Researcher: The target is limonene-1,2-epoxide hydrolase from Streptomycetaceae, with this sequence: MQQTDARTVVTEYVTRLAAGERDAAIALFAEDATWTYPGNLELSRTWHGKQEIFGDFLGQVGTLFAPDGLPTLTLTHVLADGPQAVAEWTAVGKAANGAAYENHCLGVFTVENGLITAVREYLDTHHVAQTLLA

The starting minibinder is: SSEFGIRLFAVEEMAESGEIDEEAAEELKGKIREFAEKAREKGLDSNEKVAKVMSSKERRELFRIIMSSKDKSVEEALEAIDRLMELVLNR

Modelled complex:
């Protein structure tokens, strides 16, 4: 069973999330994992623990999209080096106000014992400000 | 689903996980549906129309108020929703 390397875990995370398999995606995180959202936006901070990340942070993000415009995620690249993997994906959707949203995102994931323990996310924060946070 | 549907879903998830009880969940859902109905009565019958009067900050704040019910009293959350609803719909 080879589900412990960073490339495999991160590929599965993004793939599960893109397929709408939320519980399976969340199960790939350690309970005390962190997620750092980039820039100087209202959501730009380090979120601590699965409840904060997937309950509070991603729940708030969900309110910024139109319900029929929740983003479609596409994994576009994965690189790995030891316990870390970098994944790139696109997120395409529609903001609550109707604006078209498309972002090219990157995450630096740390994986320990088959679980994600830290994510640092990077994306076009200016586009977020002009669409989702307008 | 509708702008308010995301929040109804969040309440259901809290109830299913045991973070709030069923009575609290029904009160919160009732308030969210009241908000949606009053918005509809004012002609705000689409997500885009609601987004024109409810800012991104207010959309997130409503979500945060609902989520706070697991840590605070449901009565406090219901009152906070009422205040936000009045602000948004009387704008």
């Amino acid at each position: 069973m080879q589900q412990t390397d960073a490339r495999t875990v991160v590929t599965e995370y993004v793939t599960r999330l893109a397929a709408g398999e939320r519980d399976a995606a969340i199960a790939l995180f350690a309970e005390d994992a962190t997620w750092t959202y980039p820039g100087n936006l209202e959501l730009s901070r380090t979120w601590h623990g699965k409840q904060e990340i997937f309950g509070d942070f991603l729940g708030q993000v969900g309110t910024l999209f139109a319900p029929d415009g929740l983003p479609t995620l596409t994994l576009t690249h994965v690189l790995a080096d030891g316990p870390q993997a970098v994944a790139e994906w696109t997120a395409v959707g529609k903001a609550a106000n109707g604006a078209a949203y498309e972002n090219h995102c990157l995450g630096v994931f740390t994986v320990e014992n088959g679980l994600i323990t830290a994510v640092r996310e990077y994306l076009d924060t200016h586009h977020v400000a002009q669409t989702l946070l307008a | 689903s509708s702008e308010f549907g995301i929040r109804l879903f969040a309440v259901e998830e809290m109830a299913e996980s045991g973070e709030i009880d069923e009575e609290a969940a029904e009160e919160l859902k009732g308030k969210i549906r009241e908000f949606a109905e009053k918005a509809r009565e004012k002609g705000l019958d689409s997500n885009e129309k609601v987004a024109k009067v409810m800012s991104s900050k207010e959309r997130r704040e409503l979500f945060r108020i609902i989520m706070s019910s697991k840590d605070k009293s449901v009565e406090e959350a219901l009152e906070a929703i009422d205040r936000l609803m009045e602000l948004v719909l009387n704008r």

Modeller: Every structure and every effect on binding here is computed, not measured.

Researcher: The first mutant is R7→L, in the binder's first helix, where the arginine rests against target T63. Is predicted binding lower or higher afterwards?

Modeller: Much lower, so the starting design remains the current lead. The mutant cannot be placed reliably on the target. Leucine may be too short to cover T63 as arginine does.

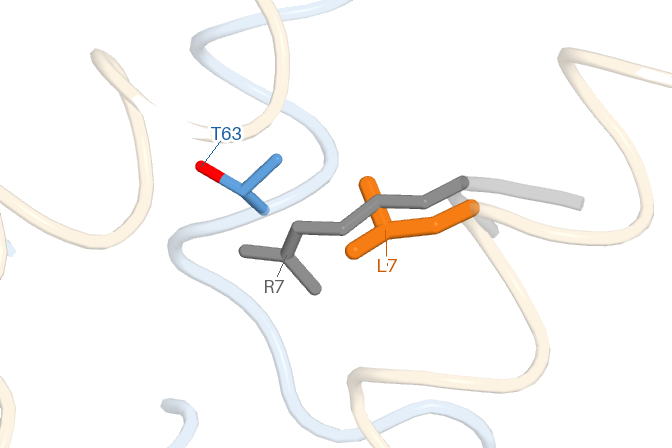
Binder change R7→L beside target T63, with the old side chain in gray, the new one in orange and the target in blue. Dashes in these pictures mark polar contacts in a single prediction; only those that persist from model to model count as bonds in the text.

Researcher: Binder F63, in helix 4, lies against target G59, Q60 and T63. Suppose I claim that F63→Y makes a better binder. Do the predictions agree?

Modeller: They agree, and this becomes the current lead. Tyrosine keeps those contacts and adds a hydrogen bond to the backbone of target G55. Glycines leave this target helix's backbone exposed, which probably suits a flat ring tipped with a hydroxyl.

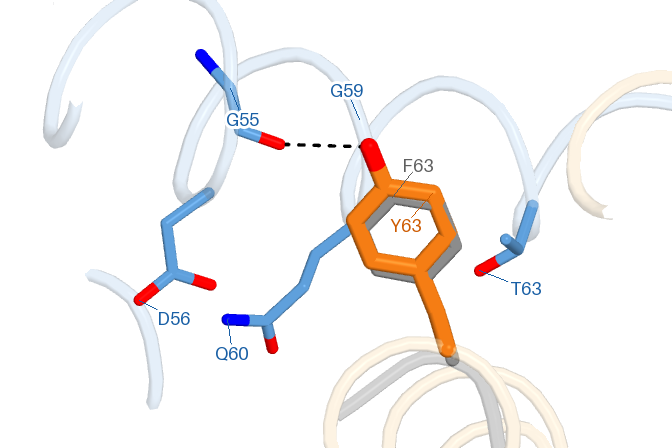
Binder change F63→Y with target G55, D56, G59, Q60 and T63.

Researcher: Binder E13 forms a salt bridge with target R22. Binder R60 forms one with target E42, hydrogen-bonds to Q60 and touches L43 and L64. Would E13→S/R60→H make binding worse or better?

Modeller: Far worse in the prediction, with no dependable binding arrangement. Losing the salt bridges or the long side chain at 60 could be responsible, but the two changes cannot be judged separately.

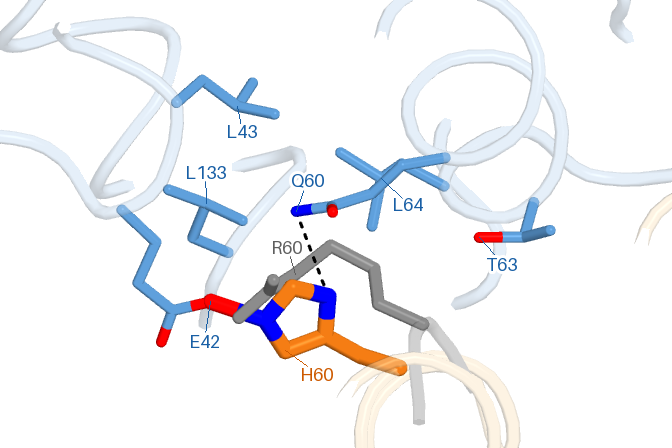
Binder change R60→H with target E42, L43, Q60, L64 and L133.

Researcher: Binder R59, in helix 4, hydrogen-bonds to the backbone of target T63 and leans on T63 and A96. Will R59→L let the binder engage more strongly?

Modeller: No, it is predicted to engage far less strongly, and its position on the target becomes uncertain. Leucine's side chain cannot donate that hydrogen bond, which is the likely cost.

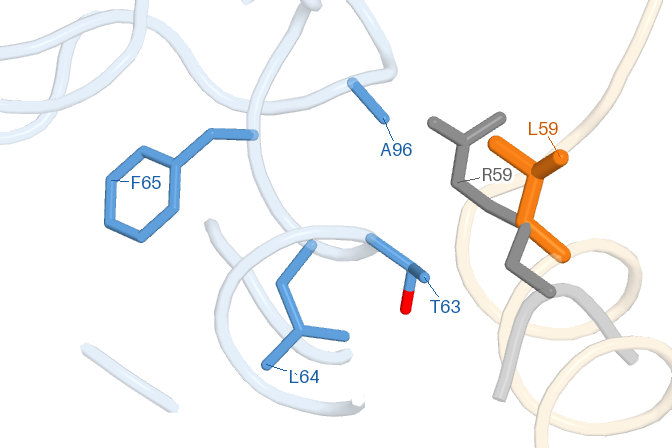
Binder change R59→L with target T63, L64, F65 and A96.

Researcher: Say we put I6→A/N47→E into the binder. I6 in helix 1 touches target G62, and N47 in helix 3 touches target P67. Gain, loss or no real change?

Modeller: A large predicted loss. Binder E47 still meets P67, while A6 makes no lasting contact. Lost packing at 6 is a plausible cause, but so is the new negative charge near target D68.

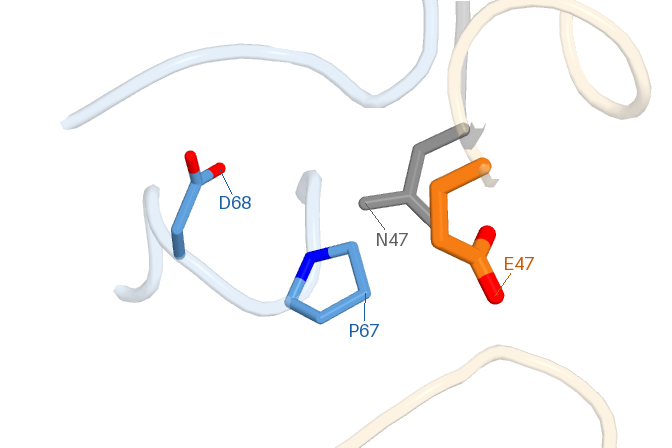
Binder change N47→E with target P67 and D68.

Researcher: R59→M also replaces the binder arginine that bonds to the backbone of target T63. Does this mutant attach better than the current lead?

Modeller: No, it is expected to attach much less well, and no trustworthy complex emerges. Methionine is long and flexible, so those qualities seem insufficient without arginine's charged, hydrogen-bonding tip.

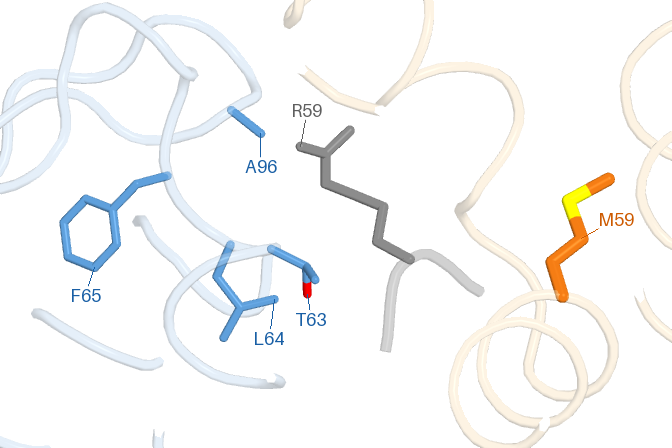
Binder change R59→M, overlaid on the earlier design's pose, with target T63, L64, F65 and A96.

Researcher: Binder Y63 bonds to the backbone of target G55 and covers G59, Q60 and T63. My claim is that Y63→S binds better. Agree or disagree?

Modeller: Disagree; predicted binding is far worse, with no clear placement on the target. Serine keeps a hydroxyl, but presumably can neither reach G55 nor cover the helix without the ring.

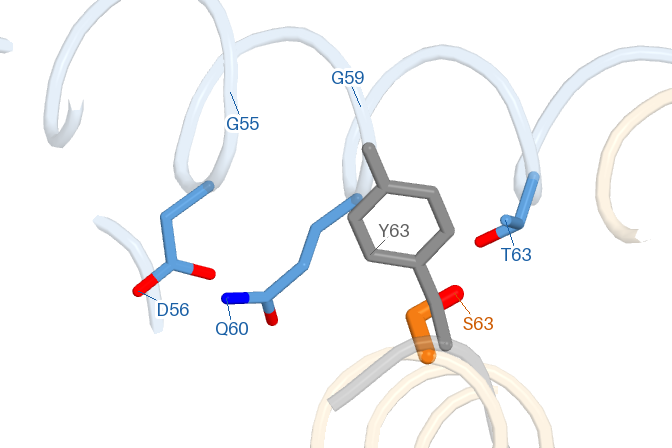
Binder change Y63→S, overlaid on the earlier design's pose, with target G55, G59, Q60 and T63.

Researcher: Back at binder R7, which rests on target T63, would R7→Y make binding worse or better?

Modeller: Better, as modelled, so Y7 joins Y63 in the current lead. It still touches target T63, and the ring may offer the threonine a broader surface than leucine could. The binder also seems to settle differently: its I6 now reaches T63, and its S2 and E3 meet target P67, while N47 loses that contact.

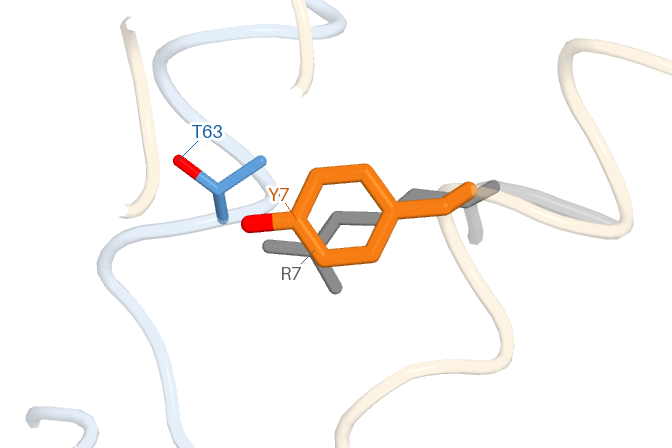
Binder change R7→Y beside target T63.

Researcher: In this lead, binder R59 still bonds to the backbone of target T63. Will R59→Y give stronger engagement?

Modeller: No, much weaker by prediction, and the mutant has no reliable docking position. Tyrosine can donate a hydrogen bond, but its rigid ring probably cannot put the donor where arginine does.

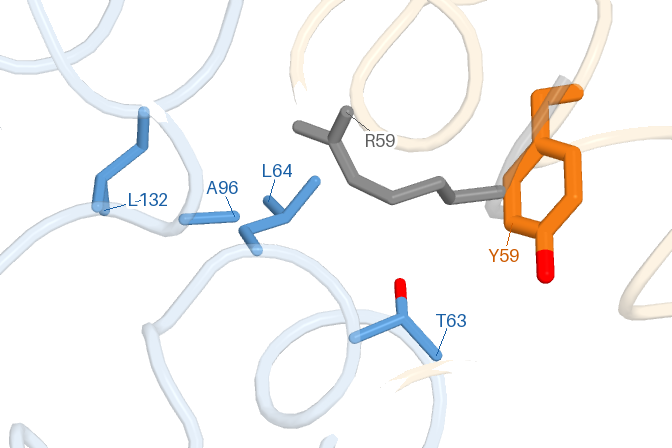
Binder change R59→Y, overlaid on the earlier design's pose, with target T63, L64, A96 and L132.

Researcher: Say we make R59→N instead, offering the target's T63 backbone a small amide. Gain, loss or no real change?

Modeller: A large computed loss, again without a dependable pose. Asparagine is a donor too, but likely too short to span the gap.

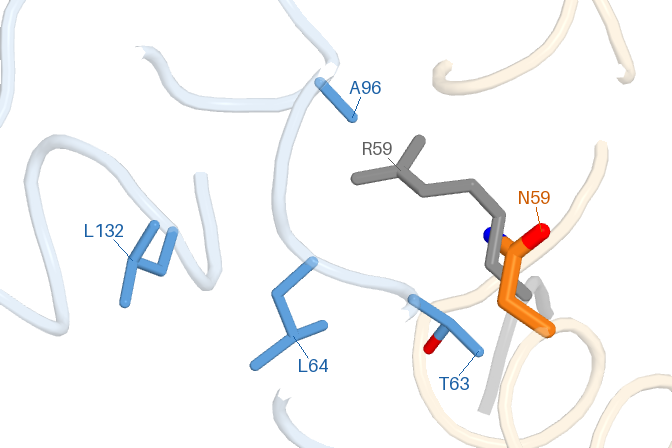
Binder change R59→N with target T63, L64, A96 and L132.

Researcher: Binder E3, in a loop, touches target P67. Binder R60 lies against target E42, L43, Q60 and L64, with a salt bridge to E42. After E3→I/R60→M, does the binder attach better?

Modeller: Yes, it is predicted to attach far better, and both changes enter the current lead. M60 gives up the salt bridge but keeps those neighbours and adds target L133. I3 only grazes target P67 and A96, and binder N47 regains P67 as S2 leaves it. Methionine plausibly suits the leucine-rich patch better than a charged group does, though the gain belongs to the pair, since neither change appears alone.

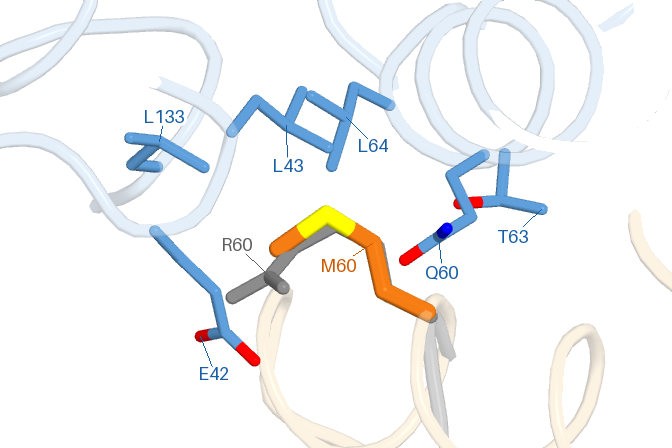
Binder change R60→M with target E42, L43, Q60, L64 and L133.

Researcher: Y63→N replaces the binder ring that spans target G59, Q60 and T63 and bonds to G55. I claim it beats the current lead. Agree or disagree?

Modeller: Disagree; it is modelled to bind far worse. N63 still touches target G59 and T63, but the Q60 contact and the bond to G55 are gone. As with serine, a small polar group appears unable to stand in for the ring.

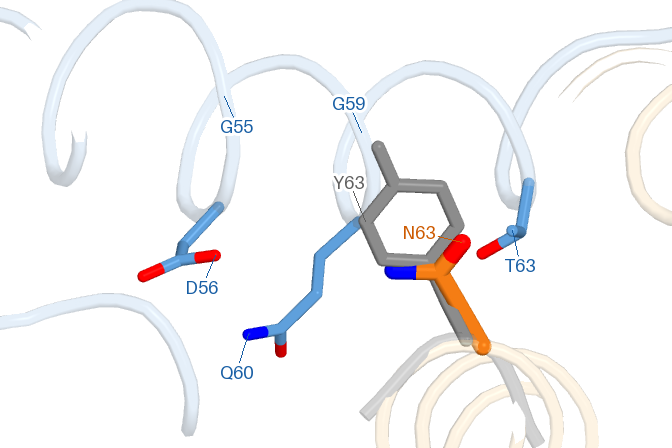
Binder change Y63→N with target G55, D56, G59, Q60 and T63.

Researcher: Binder E19 sits in a loop and only brushes target Q51. Would E19→T make binding worse or better?

Modeller: Neither, by prediction, so the lead keeps E19. Threonine has no persistent contact with the target, and there was probably little to lose at this edge.

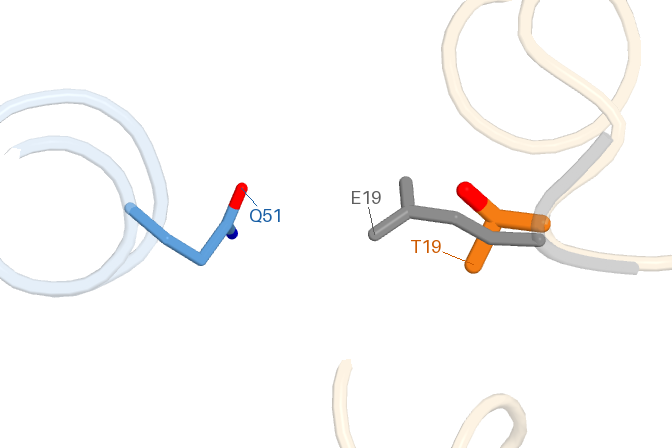
Binder change E19→T near target Q51.

Researcher: Will E19→H, putting a ring at that same glancing contact with target Q51, let the binder engage more strongly?

Modeller: No, predicted binding is about as strong, and the lead stands. Histidine finds no steady partner either, which suggests that this position contributes little.

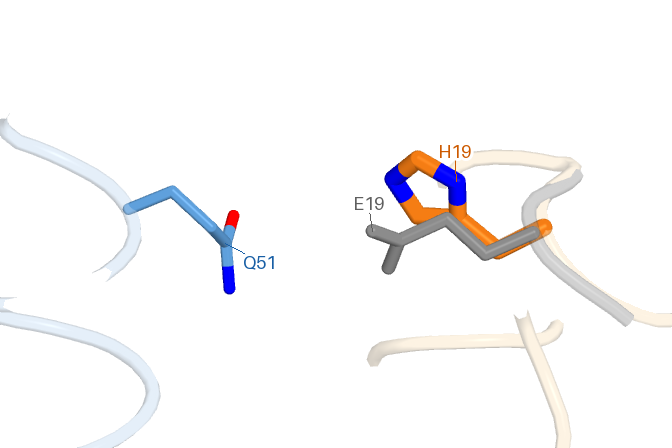
Binder change E19→H near target Q51.

Researcher: Say we combine R59→Q/Y63→H. These binder residues bond to the backbones of target T63 and G55 respectively, and the ring covers G59, Q60 and T63. Gain, loss or no real change?

Modeller: A large loss is predicted. H63 keeps the ring's packing, but Q59 merely skims target T63, L64 and A96, and neither bonds to the backbone. Binder I6 also loses target G62. The missing hydrogen bonds are a likely cause, though each change's share is unknown.

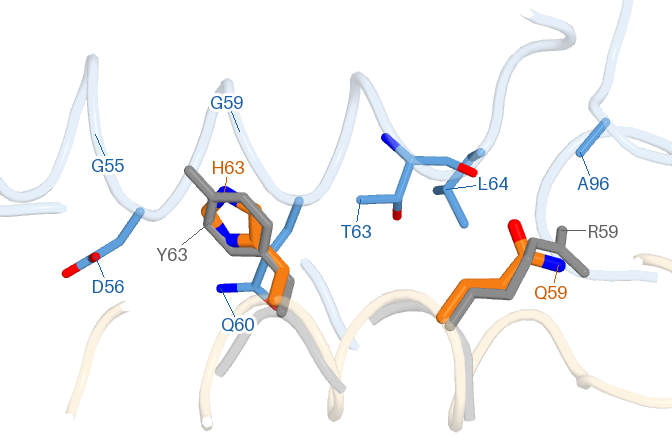
Binder changes R59→Q/Y63→H with target G55, G59, Q60, T63, L64 and A96.

Researcher: Binder K57, in helix 4, hardly reaches target E42. After K57→H, does the binder attach better?

Modeller: No, it is expected to attach about as before, so K57 stays. Histidine does settle against E42 and hydrogen-bond to it, and the contacts don't explain why that brings no gain.

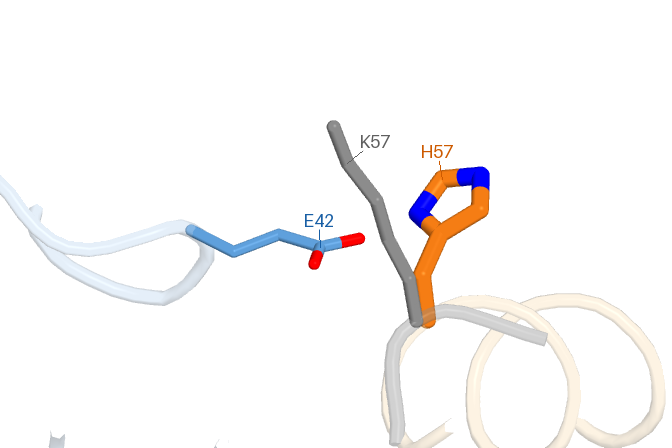
Binder change K57→H beside target E42.

Researcher: Which design comes out best overall?

Modeller: The one carrying E3→I/R7→Y/R60→M/F63→Y. It is predicted to bind far better than the start, with a confidently modelled interface. Its sequence is: SSIFGIYLFAVEEMAESGEIDEEAAEELKGKIREFAEKAREKGLDSNEKVAKVMSSKERMELYRIIMSSKDKSVEEALEAIDRLMELVLNR

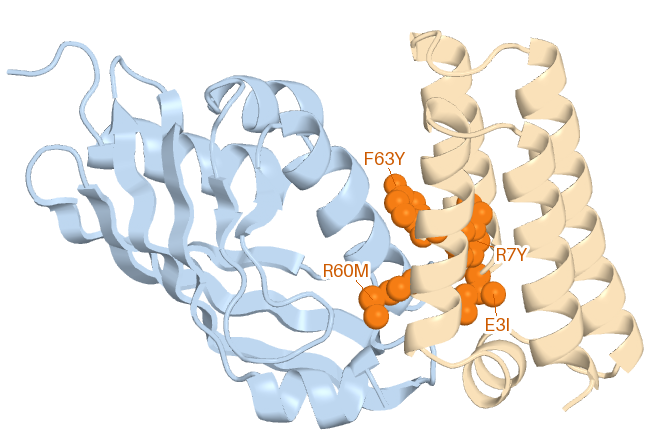
The whole final complex, with the target in pale blue, the binder in pale orange and the side chains that differ from the start as orange spheres.

Researcher: So what does this target want from a binder?

Modeller: The predictions favor an interface carried by binder helix 4, set against the target helix that runs through G55 to L64. At binder position 59 they favor arginine, apparently for its long reach to the backbone of target T63. At 63 they favor tyrosine, whose ring covers the helix while it bonds to the G55 backbone. At 60, methionine among target L43, L64 and L133 does well, at least alongside I3. In helix 1, tyrosine at 7 is favored against target T63, with I6 beside it on G62 and T63.

Other contacts in the final model go untested by any change. Binder S56 bonds to the backbone of target L133, binder R64 pairs with target E42 and bonds to Q60, and binder E48 and A51 lie along target A96 to G98.

The predictions argue against leucine, methionine, tyrosine or asparagine at binder position 59, small polar residues at 63 and leucine at 7. They also disfavor the pairs E13→S/R60→H, I6→A/N47→E and R59→Q/Y63→H. Positions 19 and 57 tolerate the changes tried, with no predicted benefit.